The target is an ATP synthase F1 complex delta/epsilon subunit N-terminal domain-containing protein from Actinomycetaceae.

Target sequence: MSKRLSIEVVNRTSTLWEGEADYVSIPALDGRLGVLPGRQPVLAVLNTGNVEVRGADPGGEVNISVSGGFASVDDDFVTVVVDEGTVI

Starting nanobody, numbered sequentially along the chain: EVQLVESGGGLVRAGGSLRLSCAASLRSSSLRINVMGWFRQDPGKEREFVAAILSSTSVTSYPDSVKGRFTISKDNARNAVYLQMNNLKPEDTAVYYCAVLVRDRGTGRSTLYWGQGTQVTVSS

Computed backbone of the complex, before any changes:
């Protein structure tokens, strides 16, 4: 049975995107971090690049350009906190 | 509602140490802190990530610029986060902001809260 991720992408003042998804790829400093449901907890420092959300509800495939910040993954909840970001 | 109070900044010579503190006040029992952390901002530059810690597991993260010199820690009972800054360099001069990611268990939504900032100045 496939589980879903709950994802929020936020900046200092607002939510840039939120939804459920099958998978998200995060541009971390150490390389891209792929997240599927069931991943152990992680905090990652963001590199400049795109957060790539697949199987997104809403949107299907969603890309968010980001620079700076961090991502946290815990209990299939993904929160991406950015300095700057734009939904493409 | 969440209020954050930072302290511990100041003027220090290069090579010195400072310890920053931040305490969060949560106004509702439905609120949970997920992540606590620190950012800093130089005049005329974008805010830069410095350190974060997961409240549930104590997993931490640092950028290379501070790794090995700064240590983040927490006290969940007091809703507090600390940043021990050692071997300070002039490049570390900035306003340091506490940031706390709070999840409302009733709605499932997260909100990022920021402190007012505390100045850290490192003289050569």
């Amino acid at each position: 049975m496939s589980k879903r991720l709950s994802i929020e992408v936020v900046n200092r003042t607002s939510t840039l995107w939120e939804g459920e998804a099958d998978y998200v790829s995060i541009p971390a400093l150490d390389g891209r971090l792929g997240v599927l449901p069931g991943r152990q907890p992680v905090l990652a420092v963001l590199n400049t690049g795109n957060v790539e959300v697949r199987g997104a509800d809403p949107g299907g495939e969603v890309n968010i350009s980001v620079s700076g910040g961090f991502a946290s993954v815990d209990d299939d909840f993904v929160t991406v906190v950015v300095d700057e970001g734009t939904v493409i | 509602e969440v209020q954050l109070v930072e302290s511990g900044g100041g003027l220090v010579r290069a090579g010195g140490s400072l310890r920053l503190s931040c305490a969060a006040s949560l106004r509702s029992s439905s609120l949970r802190i997920n992540v606590m952390g620190w950012f800093r901002q130089d005049p005329g530059k974008e805010r830069e990530f410095v350190a974060a810690i997961l409240s549930s597991t104590s997993v931490t993260s640092y950028p290379d610029s501070v790794k090995g010199r700064f240590t983040i820690s927490k006290d969940n009972a007091r809703n507090a986060v600390y940043l021990q800054m050692n071997n300070l360099k002039p490049e570390d001069t900035a306003v340091y902001y506490c940031a706390v990611l709070v999840r409302d268990r009733g709605t499932g939504r997260s909100t990022l809260y920021w402190g007012q900032g505390t100045q850290v100045t490192v003289s050569s």

All structures and outcomes here are computed rather than measured, with each effect inferred by comparing predicted interfaces.

## Candidate 1: S61A + S110A

Introduced into the starting binder, S61A + S110A is a predicted improvement for binding. In CDR2, A61 rests against target L43 as the serine did, and a methyl plausibly suits that leucine better. In CDR3, A110 loses the side-chain hydrogen bond to target E8 but keeps the backbone one, so the hydroxyl looks dispensable. Binder N34 also gains a hydrogen bond to target S72. This becomes the working design.

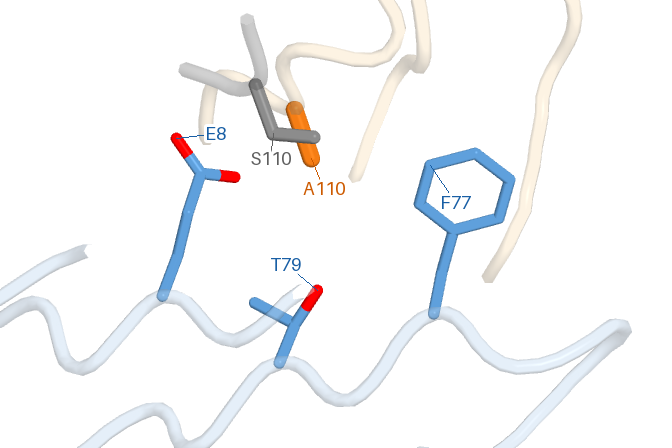
S110A near target E8, F77 and T79, with the old side chain gray, the new one orange and target residues blue. Dashes in these pictures mark polar contacts in a single prediction; the description keeps to bonds found in a majority of the models.

## Candidate 2: N34T + T60W

Carrying N34T + T60W, the binder forms a modelled interaction that roughly matches that of the working design. T34, in CDR1, gives up the hydrogen bond to target S72, suggesting that bond is worth little. W60, in CDR2, only grazes target L43, as the threonine did, so its large ring goes mostly unused. Neither mutation is kept.

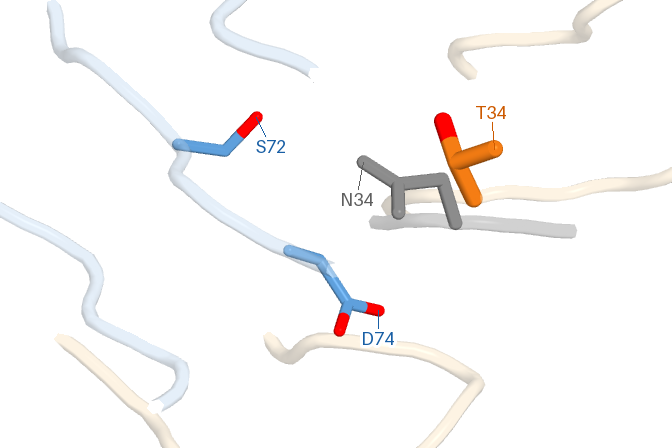
N34T with target S72 and D74.

## Candidate 3: L54I + R109E

The L54I + R109E variant is predicted to bind less avidly than the working design. In CDR2, L54 covers target P41 and L43, whereas the β-branched isoleucine retains only L43. In CDR3, R109E breaks a salt bridge to target E18 and puts a negative charge near target E8. Poorer packing and repulsion could both contribute, and the pair is dropped.

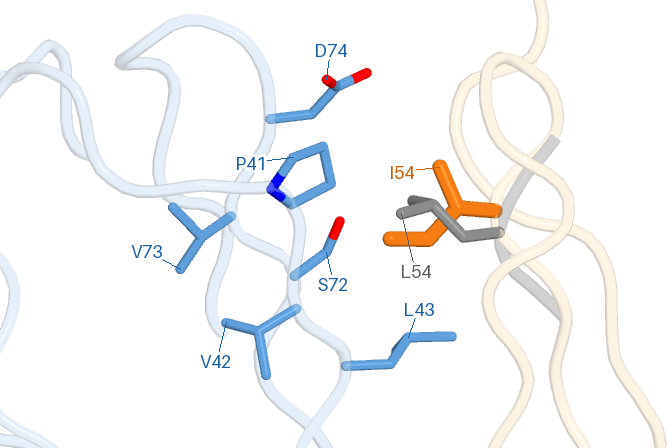
L54I beside target P41, V42 and L43.

## Candidate 4: A52V + R109L

If A52V + R109L is applied, binding is expected to stay about flat. In CDR2, valine reaches target L43 and F70 where alanine hardly made contact, though binder A61 comes off L43. L109 forfeits the salt bridge to target E18. Either that bridge is expendable or the valine compensates for it. The working design stands.

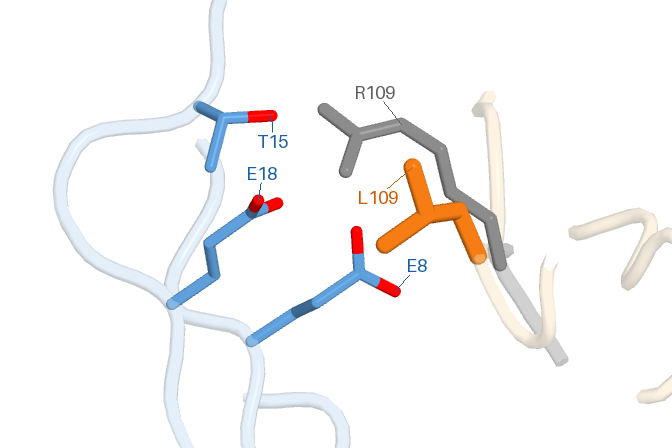
R109L with target E8, T15 and E18.

## Candidate 5: L54I + T57G

L54I + T57G likely makes a looser binder in the model. This time I54 contacts target P41, V42 and L43, but G57 has no side chain to replace the threonine's packing on P41. The hydrogen bonds from binder N34 to target S72 and binder S56 to target D74 also disappear, perhaps because glycine loosens CDR2. L54I has now featured in two setbacks, though never alone, and both mutations are discarded.

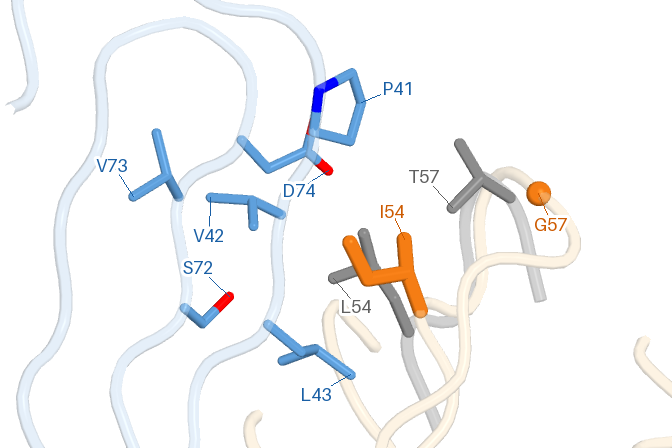
L54I + T57G along target P41, L43 and D74.

## Candidate 6: L54M + G108H

L54M + G108H seems to enhance predicted affinity. The long, unbranched methionine keeps target P41 and L43 and extends to target D74. In CDR3, H108 sets a ring against target F77, which glycine could only skim. Both add contact without sacrificing any, so either may be responsible. The working design takes both.

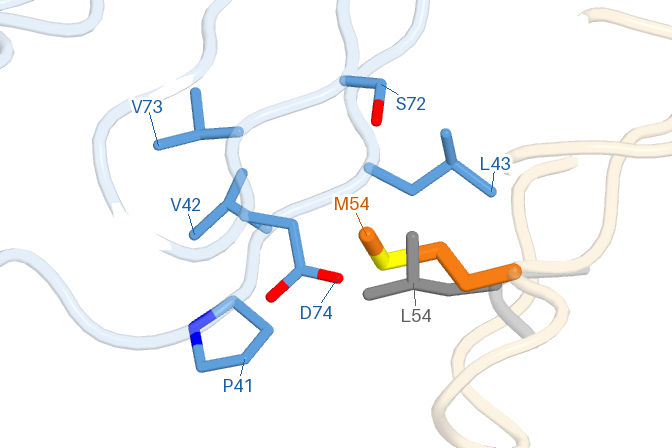
L54M with target P41, L43 and D74.

## Candidate 7: T60Y + L101F

In this binder, T60Y + L101F is a large predicted setback. Y60 stays at the margin of target L43. In CDR3, F101 keeps the leucine's contact with target T79 and adds target V10, and several other binder residues gain packing too. These contacts do not explain the loss. Since tryptophan was tolerated at binder position 60, I suspect the rigid ring at 101. The pair is set aside.

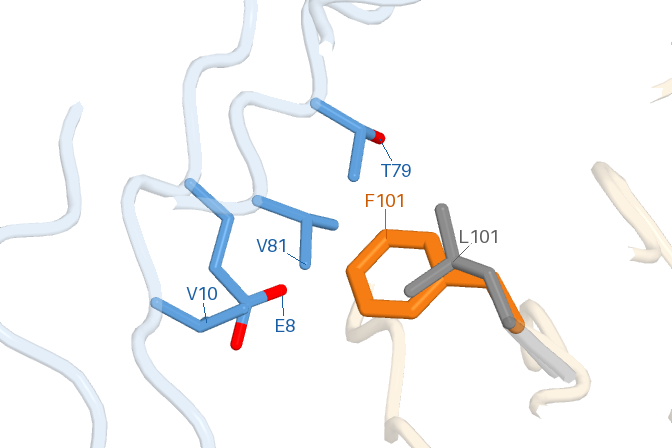
L101F among target E8, V10, T79 and V81.

## Candidate 8: A52M + A110Y

With A52M + A110Y, the computed interaction is far weaker than the working design's. M52 presses on target L43 and F70, while Y110 retains the backbone bond to target E8 and spreads over E8, F77 and T79. Meanwhile, binder framework residue F49 loses target G69 and F70. The added bulk may prop the framework away from this hydrophobic patch. Neither mutation goes forward.

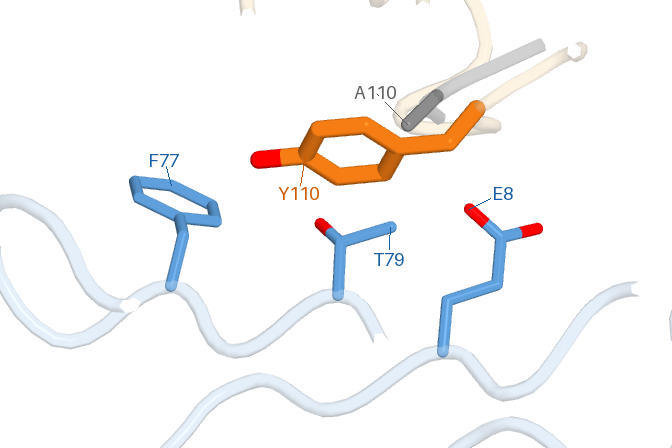
A110Y with target E8, F77 and T79.

## Candidate 9: L101K + R103Y

The L101K + R103Y variant is expected to bind about as well as the working design. K101 still packs on target T79 and adds hydrogen bonds to target S72, T79 and the F77 backbone. Y103, also in CDR3, loses the arginine's packing on F77 and hydrogen bond to T79. Elsewhere, binder R32 gains a salt bridge to target D75, while binder V35 and T57 lose packing. This looks like an even trade, and it shows that position 101 can accept a flexible polar chain. The working design is unchanged.

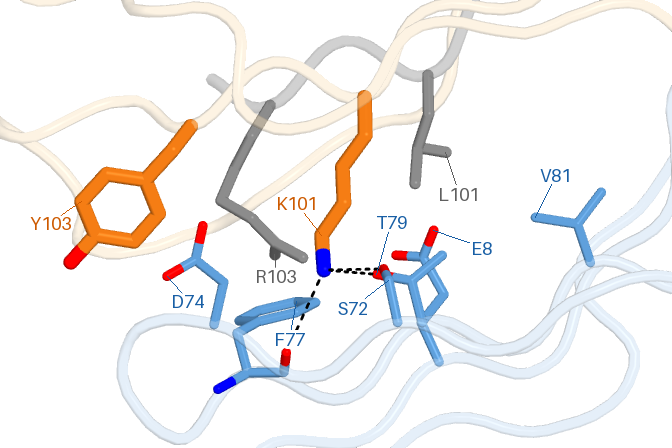
L101K + R103Y with target S72, F77 and T79.

## Candidate 10: R109K + L112V

Once R109K + L112V is applied, predicted binding goes up. Where the arginine paired only with target E18, lysine bridges target E8 and E18 and hydrogen-bonds to target T15. Its compact charged tip seems well suited to this acidic cluster. V112, in CDR3, preserves the leucine's contact with target V81, and binder R47 now packs on target D83. The lysine offers the more obvious explanation, but is not tested alone. Both mutations join the working design.

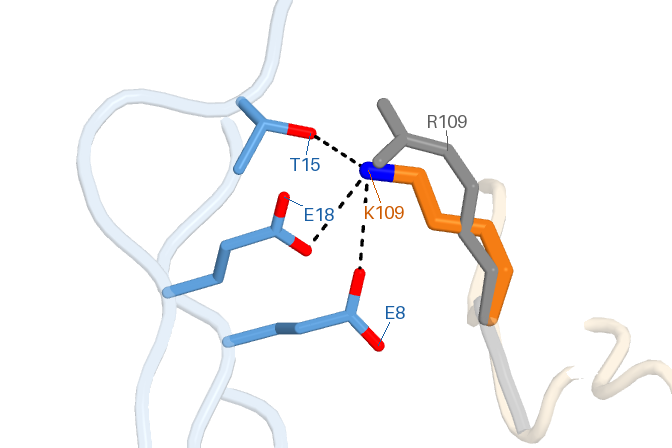
R109K with target E8, T15 and E18.

## Candidate 11: T60D + L101F

T60D + L101F is predicted to make a much looser binder. D60 remains peripheral to target L43. F101 now leaves target T79 for F70 and V81, while binder V35 loses target L43 and binder F39 loses target G69. With two different partners, L101F has accompanied a large loss, which strengthens the suspicion that the ring fits poorly. The pair is rejected.

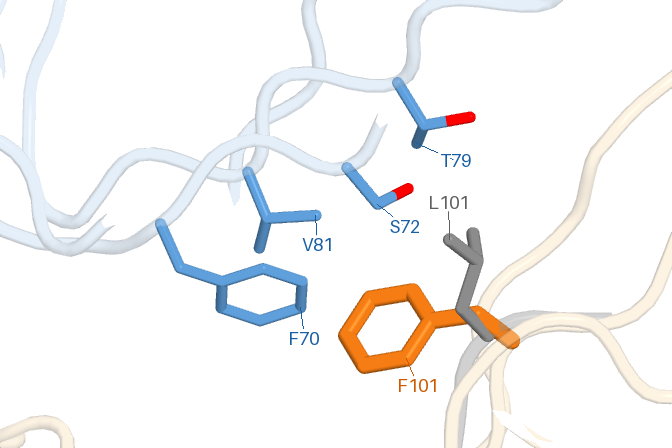
L101F among target F70, S72, T79 and V81.

## Candidate 12: R103N + K109F

R103N + K109F appears to diminish modelled affinity sharply. In the working design, R103 forms a salt bridge with target E8, packs on F77 and hydrogen-bonds to T79. The shorter asparagine does none of this. F109 likewise surrenders the lysine's bonds to target E8, E18 and T15. Removing both positive charges from this acidic patch is the likely cost, and the working design keeps them.

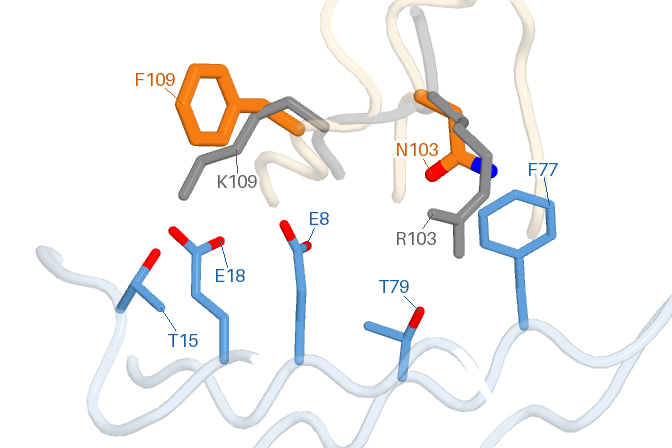
R103N + K109F with target E8, T15, E18, F77 and T79.

## Candidate 13: N34T + V59I

Introducing N34T + V59I is a computed improvement for binding. Binder N34 no longer has a stable target contact, and threonine makes none either. In CDR2, isoleucine's extra carbon lets I59 reach target P41 while holding L43. That fuller hydrophobic cover is the more plausible source of the gain, although an indirect effect of T34 is possible. This becomes the working design.

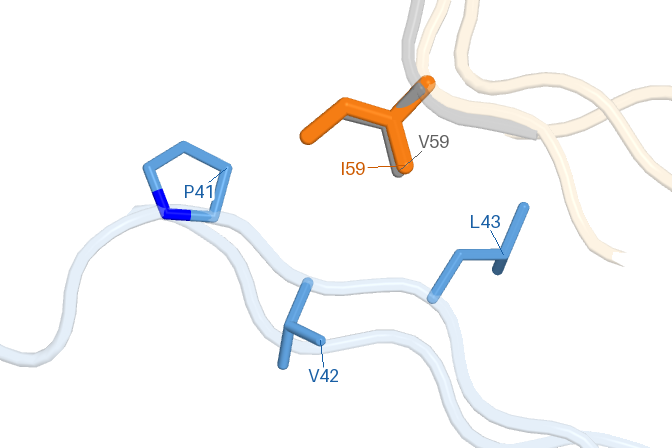
V59I beside target P41, V42 and L43.

## Candidate 14: R103Y + V112Q

Carrying R103Y + V112Q, the binder is predicted to interact far more weakly than the working design. Y103 keeps target F77 but loses the bonds to E8 and T79. Q112 abandons target V81 for V10, R12 and a hydrogen bond to the N11 backbone. Binder H108 also loses target F77, and binder K109 loses target E8 and T15, suggesting that CDR3 shifts more broadly. R103Y was tolerated alongside K101, so its effect may depend on context, or the glutamine may be to blame. Neither is retained.

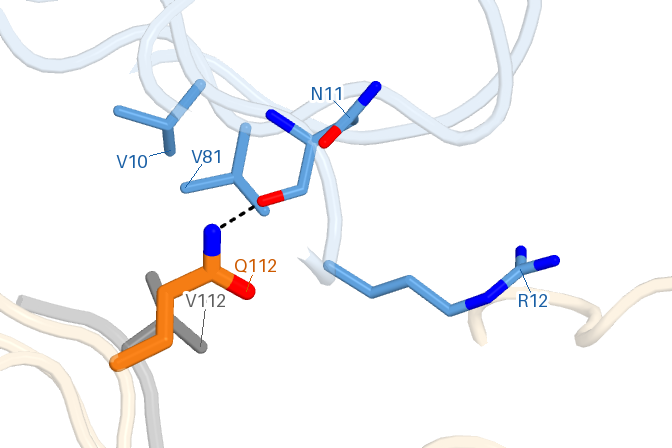
V112Q with target V10, N11, R12 and V81.

## Candidate 15: R103L + A110R

The R103L + A110R variant should bind about as well as the working design, according to the prediction. L103 retains only the packing on target F77. R110 keeps the backbone bond to target E8 and adds a salt bridge to it, hydrogen bonds to target S6, and packing on F77 and T79. The new arginine appears to take over much of the old one's job. With no net gain, the working design stays.

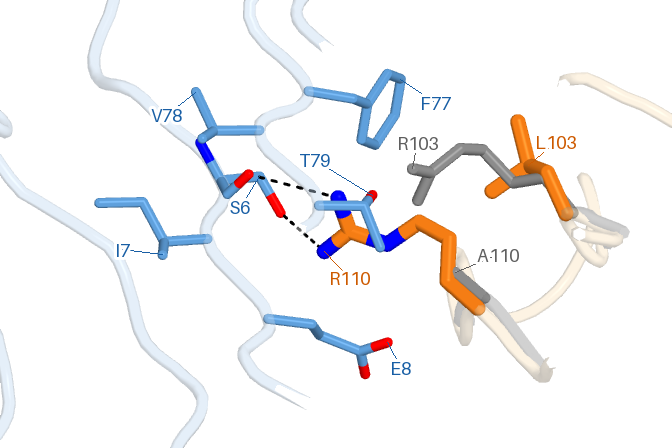
R103L + A110R with target S6, E8, F77 and T79.

## Candidate 16: A61Q + R103L

When A61Q + R103L is applied, expected binding falls steeply. Q61 keeps the alanine's contact with target L43, hydrogen-bonds to its backbone and reaches target V45. L103 again holds only target F77, now with no R110 to compensate, and binder K109 loses target E8 and T15. Losing the salt bridges to E8 is a plausible cause, though glutamine may also sit poorly on the hydrophobic patch. The pair is not kept.

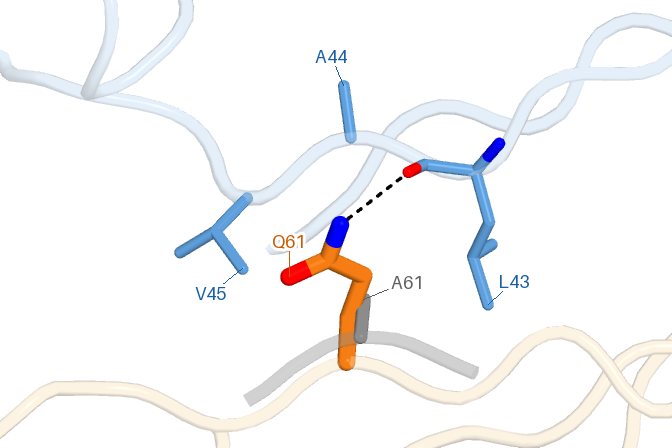
A61Q with target L43, A44 and V45.

## The resulting design

The best design is candidate 13, which carries N34T + L54M + V59I + S61A + G108H + R109K + S110A + L112V. It is predicted to bind far better than the starting nanobody, with a confidently modelled interface.

Final sequence: EVQLVESGGGLVRAGGSLRLSCAASLRSSSLRITVMGWFRQDPGKEREFVAAIMSSTSITAYPDSVKGRFTISKDNARNAVYLQMNNLKPEDTAVYYCAVLVRDRGTHKATVYWGQGTQVTVSS

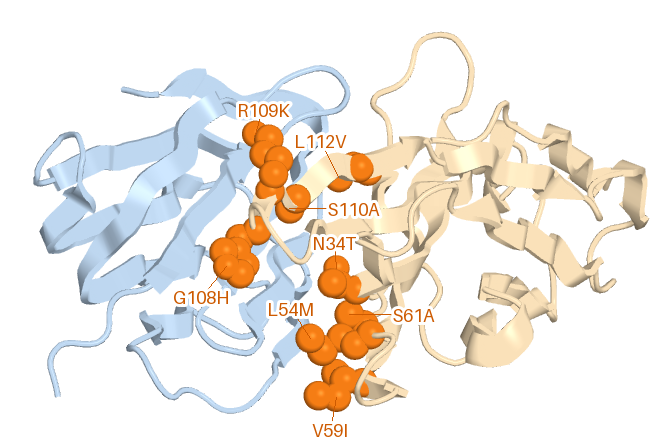
The final complex, with the target pale blue, the binder pale orange and side chains that differ from the start as orange spheres.

## What the target wants

On the hydrophobic surface formed by target P41, L43, V45, G69 and F70, the predictions favor close-fitting nonpolar side chains. Binder V35, F39 and F49 cover the F70 side, while M54, I59 and a small A61 gather around L43. Binder S56 adds a hydrogen bond to target D74.

Around target E8, T15 and E18, they favor positive charge. Binder K109 spans all three, and R103 links target E8, F77 and T79, a role that arginine at 110 can apparently fill instead. Binder position 110 keeps its backbone bond to E8 with every side chain tried. Binder H108 on target F77, L101 on T79, V112 on V81 and W114 on R12 complete the interface.

The predictions argue against removing R103 without compensation, or putting an acid at binder position 109. Phenylalanine at 101, isoleucine at 54, glycine at 57, glutamine at 61 or 112, and the bulky A52M + A110Y pair are also best avoided, though each mutation was seen only with a partner. Binder positions 34 and 60 offer little direct contact, and extra contacts elsewhere seem to help mainly when the existing packing and charge pairs survive.